# Shaping a nanobody against a DUF3227 domain-containing protein

The target is a DUF3227 domain-containing protein from Candidatus Bathyarchaeota archaeon.

Target sequence: MREIEVLKIMSQNILETLEMYASRDRQLFVKVVRRGLNETLGSAAAETLIYYLGGNEALHDPSIIVDKFRAVLGIGADTIFKHIIREMEKLKIIHFDE

Starting nanobody, numbered sequentially along the chain: DVQLVESGGGLVQPGGSLRLSCAASGRTSSVNIMGWFRQAPGKEREFIGAINVADGITYYAVSEKGRFTISRDNSKNTLYLQMNSLRPEDTAVYYCAAFAFGSGSGGFGTLDYWGQGTLVTVSS

Here is the predicted structure of the unmutated complex.
Amino acid sequence: MREIEVLKIMSQNILETLEMYASRDRQLFVKVVRRGLNETLGSAAAETLIYYLGGNEALHDPSIIVDKFRAVLGIGADTIFKHIIREMEKLKIIHFDE
Amino acid sequence: DVQLVESGGGLVQPGGSLRLSCAASGRTSSVNIMGWFRQAPGKEREFIGAINVADGITYYAVSEKGRFTISRDNSKNTLYLQMNSLRPEDTAVYYCAAFAFGSGSGGFGTLDYWGQGTLVTVSS
């Protein structure tokens, strides 16, 4: 498998996964995103970046998050996305008792 | 490194106006966003607004919209905060900050730079 094609698959999976979690519980998704930014960047940088996106309203839209975080943070953005996905998976296990 | 020097703070009456300046020097080419913060006594630091250095687009905290204006002089690496219709609750130390996103260790994270702050007192 070519490395470029693997990277494309991983990138599409990140956005699709974030969209899935956002659609299931958007308010929880926004909280987890904000916490992940604070933990990885510090509160001042995180708040500055959130307003660059368009404010808290923009955190509701995974496509905006992925596009803009990658534009500003480069490949470091994916580390943040994977952290968010892991935290959502932990909370999903707790909240989805079916 | 990046050095930030604020100026323009002082005493102003309610309803008045004040313009703060922040001169940036040093290795500023890595700075992608510059912004203003403030901290009133006994309160947490509060974001005011910022400007993207590359495209000049400004963005603000919702509560400050309409009274405060951020601008930048590209030729002087100087950031401004124009404050109008000042109120006693605007009394605070105002800080300039510069953010170099993607410039942290290993190319991840961010480096942030801060000025010393300038005191704005709004009182009759």

All structures and outcomes here are computed predictions, not measurements.

## Phe101Leu + Phe108Leu

In the binder's CDR3 loop, Phe101 rests against target Leu41, Ala45, Val72 and Leu73, while Phe108 has no consistent partner. Does changing both to leucine strengthen the binder's hold?

Prediction: No, binding gets weaker, and the starting design remains the reference. The candidate has no reliable modelled placement, and the two substitutions' effects cannot be separated here.

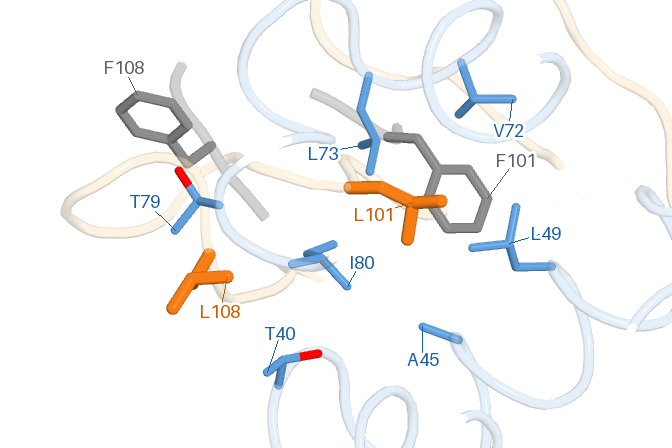
Phe101Leu + Phe108Leu near target Ala45, Val72, Leu73 and Thr79, with old side chains gray, new ones orange and target residues blue. The close-ups each come from a single predicted structure, whose polar contacts are dashed; the discussion ignores those that don't recur across predictions.

## Phe108Arg

Binder Phe108, which lacks a steady target contact, becomes a positively charged arginine. Is this beneficial, detrimental or neutral?

Prediction: Detrimental. The binding geometry becomes uncertain, and the contacts do not explain why.

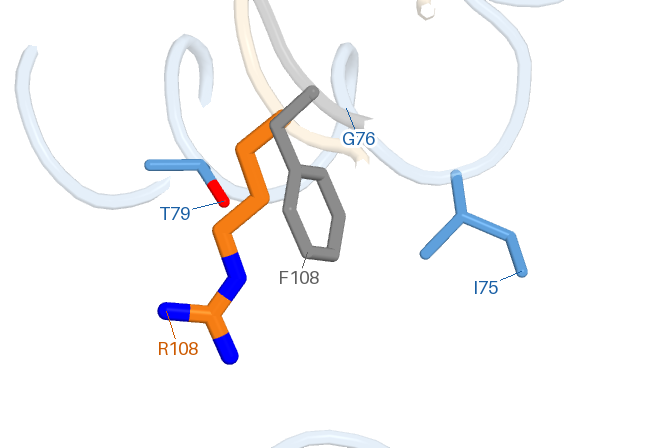
Phe108Arg beside target Ile75, Gly76 and Thr79.

## Phe99Trp + Gly102Leu

In CDR3, Phe99 lies against target Ala44, Ala45 and Thr48, and Gly102 grazes target Leu73. How does enlarging them to tryptophan and leucine change binding?

Prediction: It erodes binding. No dependable arrangement emerges. Crowding or the loss of glycine's flexibility could be responsible.

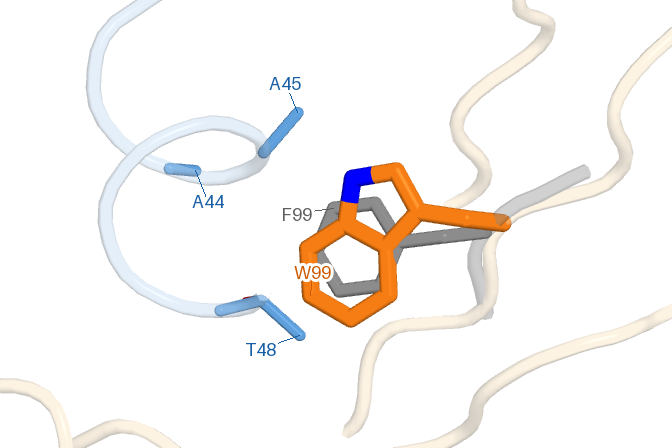
Phe99Trp overlaid on the reference pose, with target Ala44, Ala45 and Thr48.

## Phe101Leu

Leucine replaces only binder Phe101, the ring touching target Leu41, Ala45, Val72 and Leu73. Has binding improved over the reference?

Prediction: No, binding has declined. The new contacts are uncertain, but leucine probably covers this hydrophobic patch less fully than a broad ring.

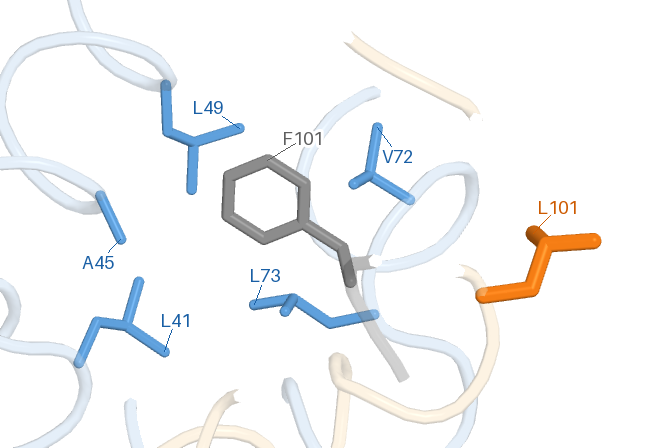
Phe101Leu overlaid on the reference pose, with target Leu41, Ala45, Val72 and Leu73.

## Tyr59Met + Phe101Ile

Tyr59, in CDR2, leans on target Tyr51 and Tyr52, while binder Phe101 covers the hydrophobic patch. Will methionine and isoleucine let the binder engage more strongly?

Prediction: No, less strongly. The candidate cannot be placed reliably. Losing either aromatic ring might cost packing.

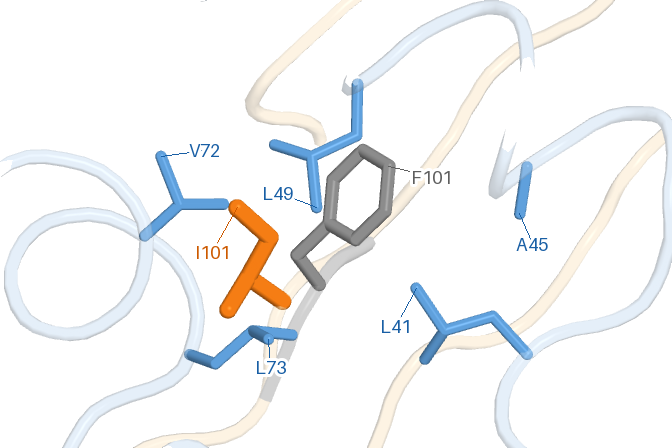
Phe101Ile from this pair, overlaid on the reference pose near target Leu41, Val72 and Leu73.

## Phe101Ile

Isoleucine alone replaces binder Phe101 against target Leu41, Ala45, Val72 and Leu73. Does it strengthen the hold?

Prediction: No, binding gets weaker. The pose is again unclear. This substitution is unfavorable even without Tyr59Met, suggesting that the patch needs size and shape as well as hydrophobicity.

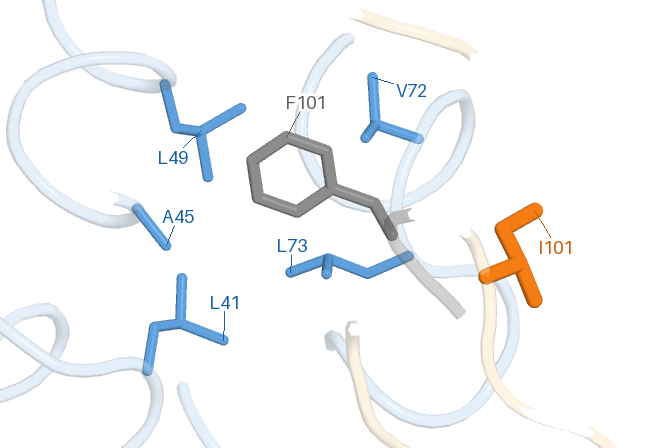
Phe101Ile overlaid on the reference pose, with target Leu41, Leu49, Val72 and Leu73.

## Tyr59Leu

Binder Tyr59, which meets target Tyr51 and Tyr52, becomes leucine. Which label fits: beneficial, detrimental or neutral?

Prediction: Detrimental. No trustworthy contacts can be read. A flat ring plausibly fits the two target tyrosines better than a branched chain.

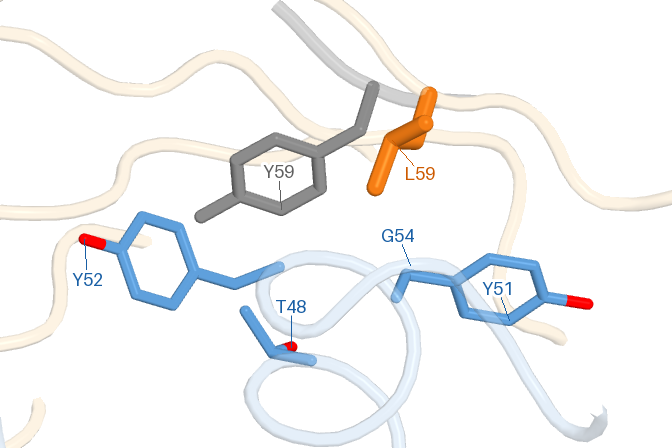
Tyr59Leu beside target Thr48, Tyr51 and Tyr52.

## Asn52Ile + Phe101Val

The binder's CDR2 residue Asn52 touches target Tyr52, and binder Phe101 sits on the hydrophobic patch. What do isoleucine and valine in their places do to binding?

Prediction: They erode it. The geometry is unresolved. Valine probably shares the shortcomings of other smaller residues at position 101, though Asn52Ile may contribute.

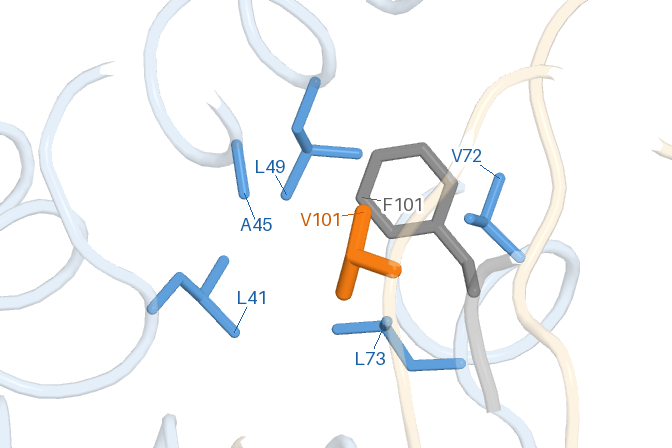
Phe101Val among target Leu41, Ala45, Val72 and Leu73.

## Phe108Tyr

Tyrosine adds a hydroxyl to binder Phe108, which has no regular target partner in the reference. Is binding improved?

Prediction: No, it has declined. Even this conservative substitution leaves the placement in doubt, for reasons the contacts do not reveal.

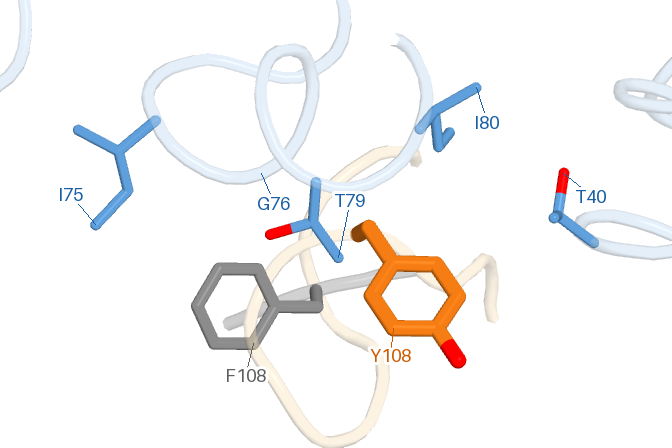
Phe108Tyr near target Thr40, Gly76 and Thr79.

## Phe99Trp

This time only binder Phe99 grows, where it meets target Ala44, Ala45 and Thr48. Will tryptophan engage the target more strongly?

Prediction: No, less strongly. No convincing pose forms, even with binder Gly102 intact. The double ring may be too bulky so close to the target helix.

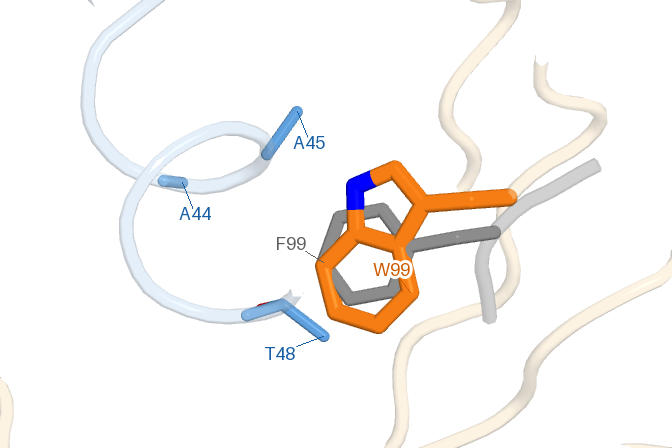
Phe99Trp beside target Ala44, Ala45 and Thr48.

## Ile33Val + Tyr59Asn

Ile33, in CDR1, contacts target Thr48 and Tyr52, and binder Tyr59 contacts target Tyr51 and Tyr52. Does shrinking them to valine and asparagine strengthen the hold?

Prediction: No, binding gets weaker. The new arrangement is uncertain. Both substitutions remove nonpolar surface, so either could loosen the packing.

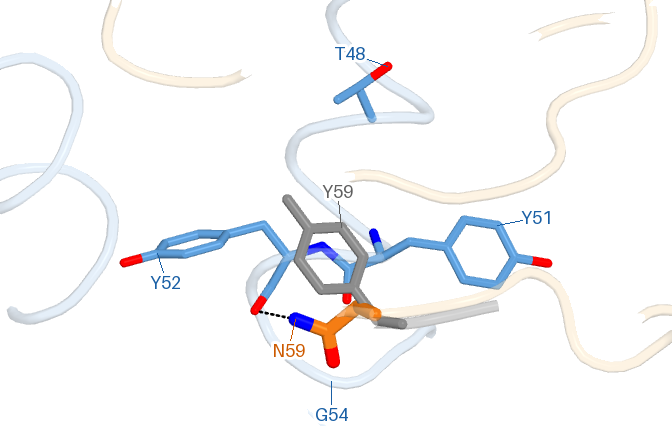
Tyr59Asn near target Thr48, Tyr51 and Tyr52.

## Phe99Tyr + Phe108Glu

Binder Phe99 gains a hydroxyl beside target Ala44, Ala45 and Thr48, while binder Phe108, without a stable contact, becomes negatively charged. Is the pair beneficial, detrimental or neutral?

Prediction: Detrimental. No clear binding mode appears. Burying a hydroxyl against alanines could be costly, but the glutamate may also matter.

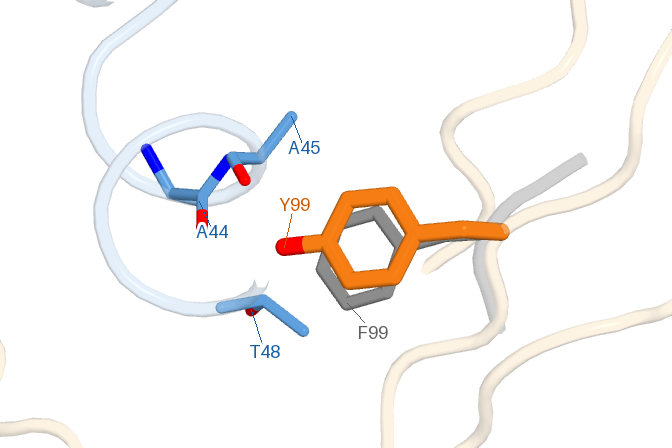
Phe99Tyr overlaid on the reference pose, with target Ala44, Ala45 and Thr48.

## Tyr59Phe

Binder Tyr59 loses its hydroxyl and keeps the ring that meets target Tyr51 and Tyr52. How does this change binding?

Prediction: It boosts binding, and this candidate becomes the reference. Phe59 retains both tyrosine contacts and adds target Thr48, while binder Thr110 now reaches target Ala45. Without a hydroxyl needing water or a hydrogen-bond partner, the ring may settle more snugly.

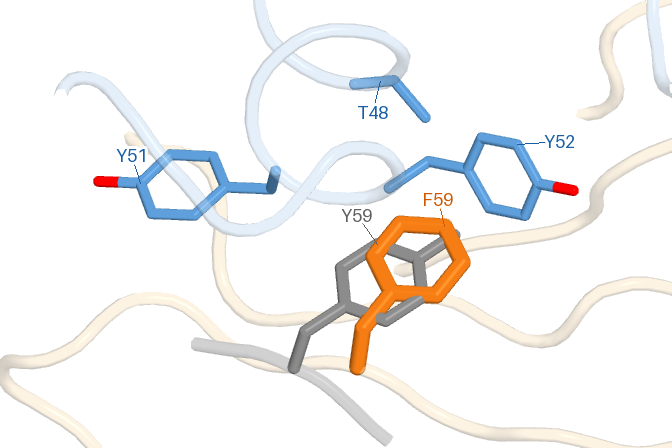
Tyr59Phe with target Thr48, Tyr51 and Tyr52.

## Ile33Met

In the new reference, binder Ile33 touches only target Tyr52. Does a methionine version show improved binding?

Prediction: Yes, binding has improved, so Ile33Met joins Tyr59Phe in the reference. Met33 keeps target Tyr52 and gains target Val72. Its longer, flexible chain appears to bridge the tyrosines and the hydrophobic patch.

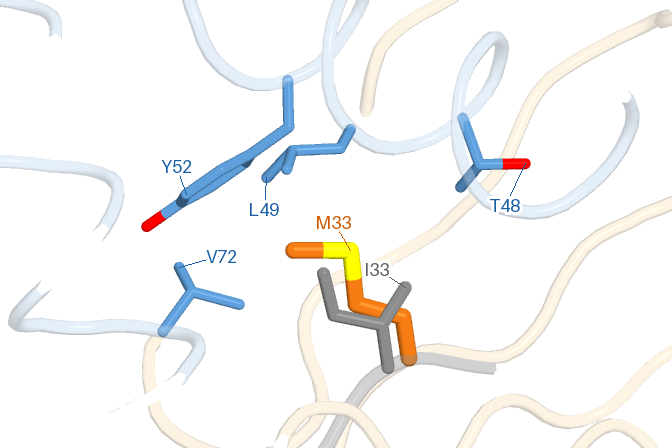
Ile33Met among target Thr48, Leu49, Tyr52 and Val72.

## Phe108Val + Asp112Glu

Binder Phe108 now rests on target Thr40 and Thr79, while Asp112, also in CDR3, has no persistent contact. Will valine and glutamate let the binder engage more strongly?

Prediction: Yes, more strongly, and both enter the reference. Val108 keeps only target Thr79, and Glu112 brushes target Leu41, Ala44 and Ala45. Less bulk at 108 or more reach at 112 could help, but neither can be credited alone.

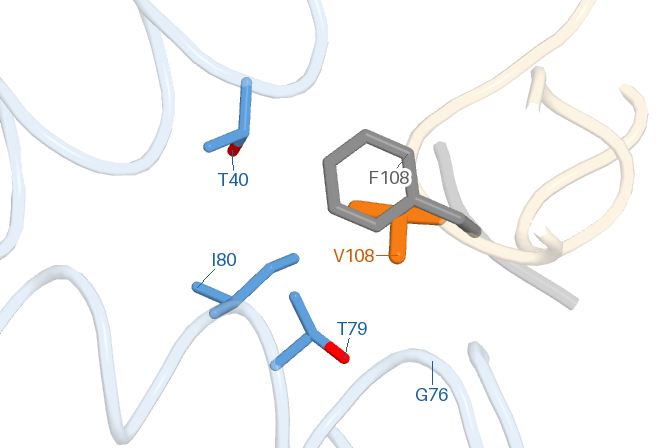
Phe108Val near target Thr40, Gly76, Thr79 and Ile80.

## Phe59Tyr + Thr110Ala

Binder Phe59 contacts target Thr48, Tyr51 and Tyr52, and CDR3's Thr110 contacts target Ala45. Does restoring tyrosine while trimming threonine to alanine strengthen the hold?

Prediction: No, binding gets weaker, and the reference stands. Tyr59 loses target Thr48, and Ala110 only skims target Leu41 and Ala45. Binder Asn52 and Asp55 lose their hydrogen bonds to target Tyr52, and Asn52 its packing there too. Binder Glu112 gains packing and a backbone hydrogen bond at target Ala45, apparently too little to compensate. This fits the earlier preference for Phe59, although Thr110Ala may share responsibility.

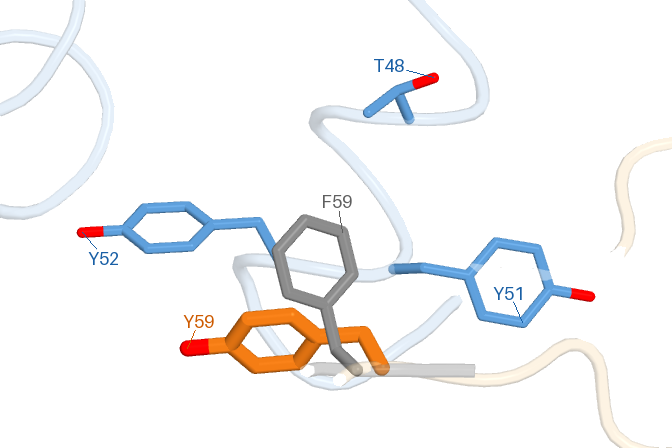
Phe59Tyr beside target Thr48, Tyr51 and Tyr52.

## Met33Leu

Leucine replaces binder Met33, which spans target Tyr52 and Val72. Is that beneficial, detrimental or neutral?

Prediction: Detrimental, so methionine stays. Leu33 keeps target Val72 but trades Tyr52 for Thr48. Binder Asp55 loses its hydrogen bond to target Tyr52, and binder Phe101 loses target Leu49. The shorter, branched chain seems to unsettle neighboring contacts.

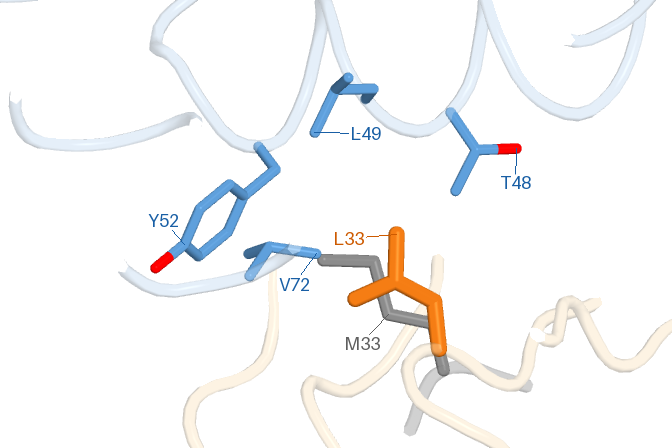
Met33Leu among target Thr48, Leu49, Tyr52 and Val72.

## Val108Ala

Binder Val108, resting on target Thr79, shrinks to alanine. How does binding change?

Prediction: It stays about the same, and the reference keeps valine. Ala108 still touches target Thr79, and binder Thr110 picks up target Leu41. A small side chain appears sufficient here.

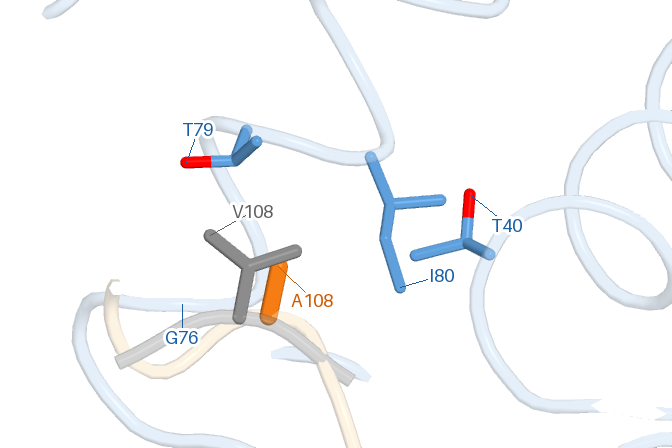
Val108Ala near target Thr40, Gly76, Thr79 and Ile80.

## Ile33Met + Tyr59Phe + Phe108Val + Asp112Glu

The best design carries these four substitutions. It is predicted to bind far better than the starting nanobody, with moderate confidence in its modelled interface.

Final sequence: DVQLVESGGGLVQPGGSLRLSCAASGRTSSVNMMGWFRQAPGKEREFIGAINVADGITFYAVSEKGRFTISRDNSKNTLYLQMNSLRPEDTAVYYCAAFAFGSGSGGVGTLEYWGQGTLVTVSS

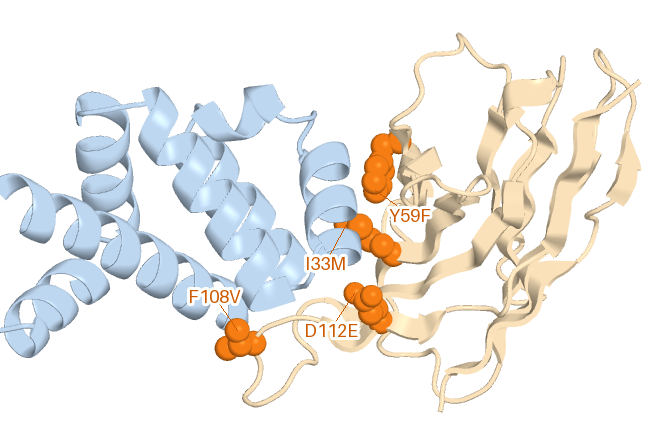
The whole final complex, with the target pale blue, the binder pale orange and the substituted side chains as orange spheres.

## What this target wants

The predictions favor a largely hydrophobic face against the target's helices, built around three binder phenylalanines. Phe101 covers target Leu41, Ala45, Leu49, Val72 and Leu73. Phe99 fits against target Ala44, Ala45 and Thr48, and Phe59 meets target Thr48, Tyr51 and Tyr52.

Around them, the models favor a long, flexible methionine at binder position 33 and show hydrogen bonds from binder Asn52 and Asp55 to target Tyr52. Valine and alanine serve about equally at binder position 108 when Glu112 is present, and binder Thr110 rests on target Ala45. The untested framework adds support, with Phe37 and Trp114 on target Ala44, and Phe47 and Ala61 on target Tyr51.

On the binder, the predictions argue against smaller aliphatic residues at 101, tryptophan at 99, leucine at 33 or 59, and a ring hydroxyl at 59. They also disfavor arginine or tyrosine at 108, at least in the starting design.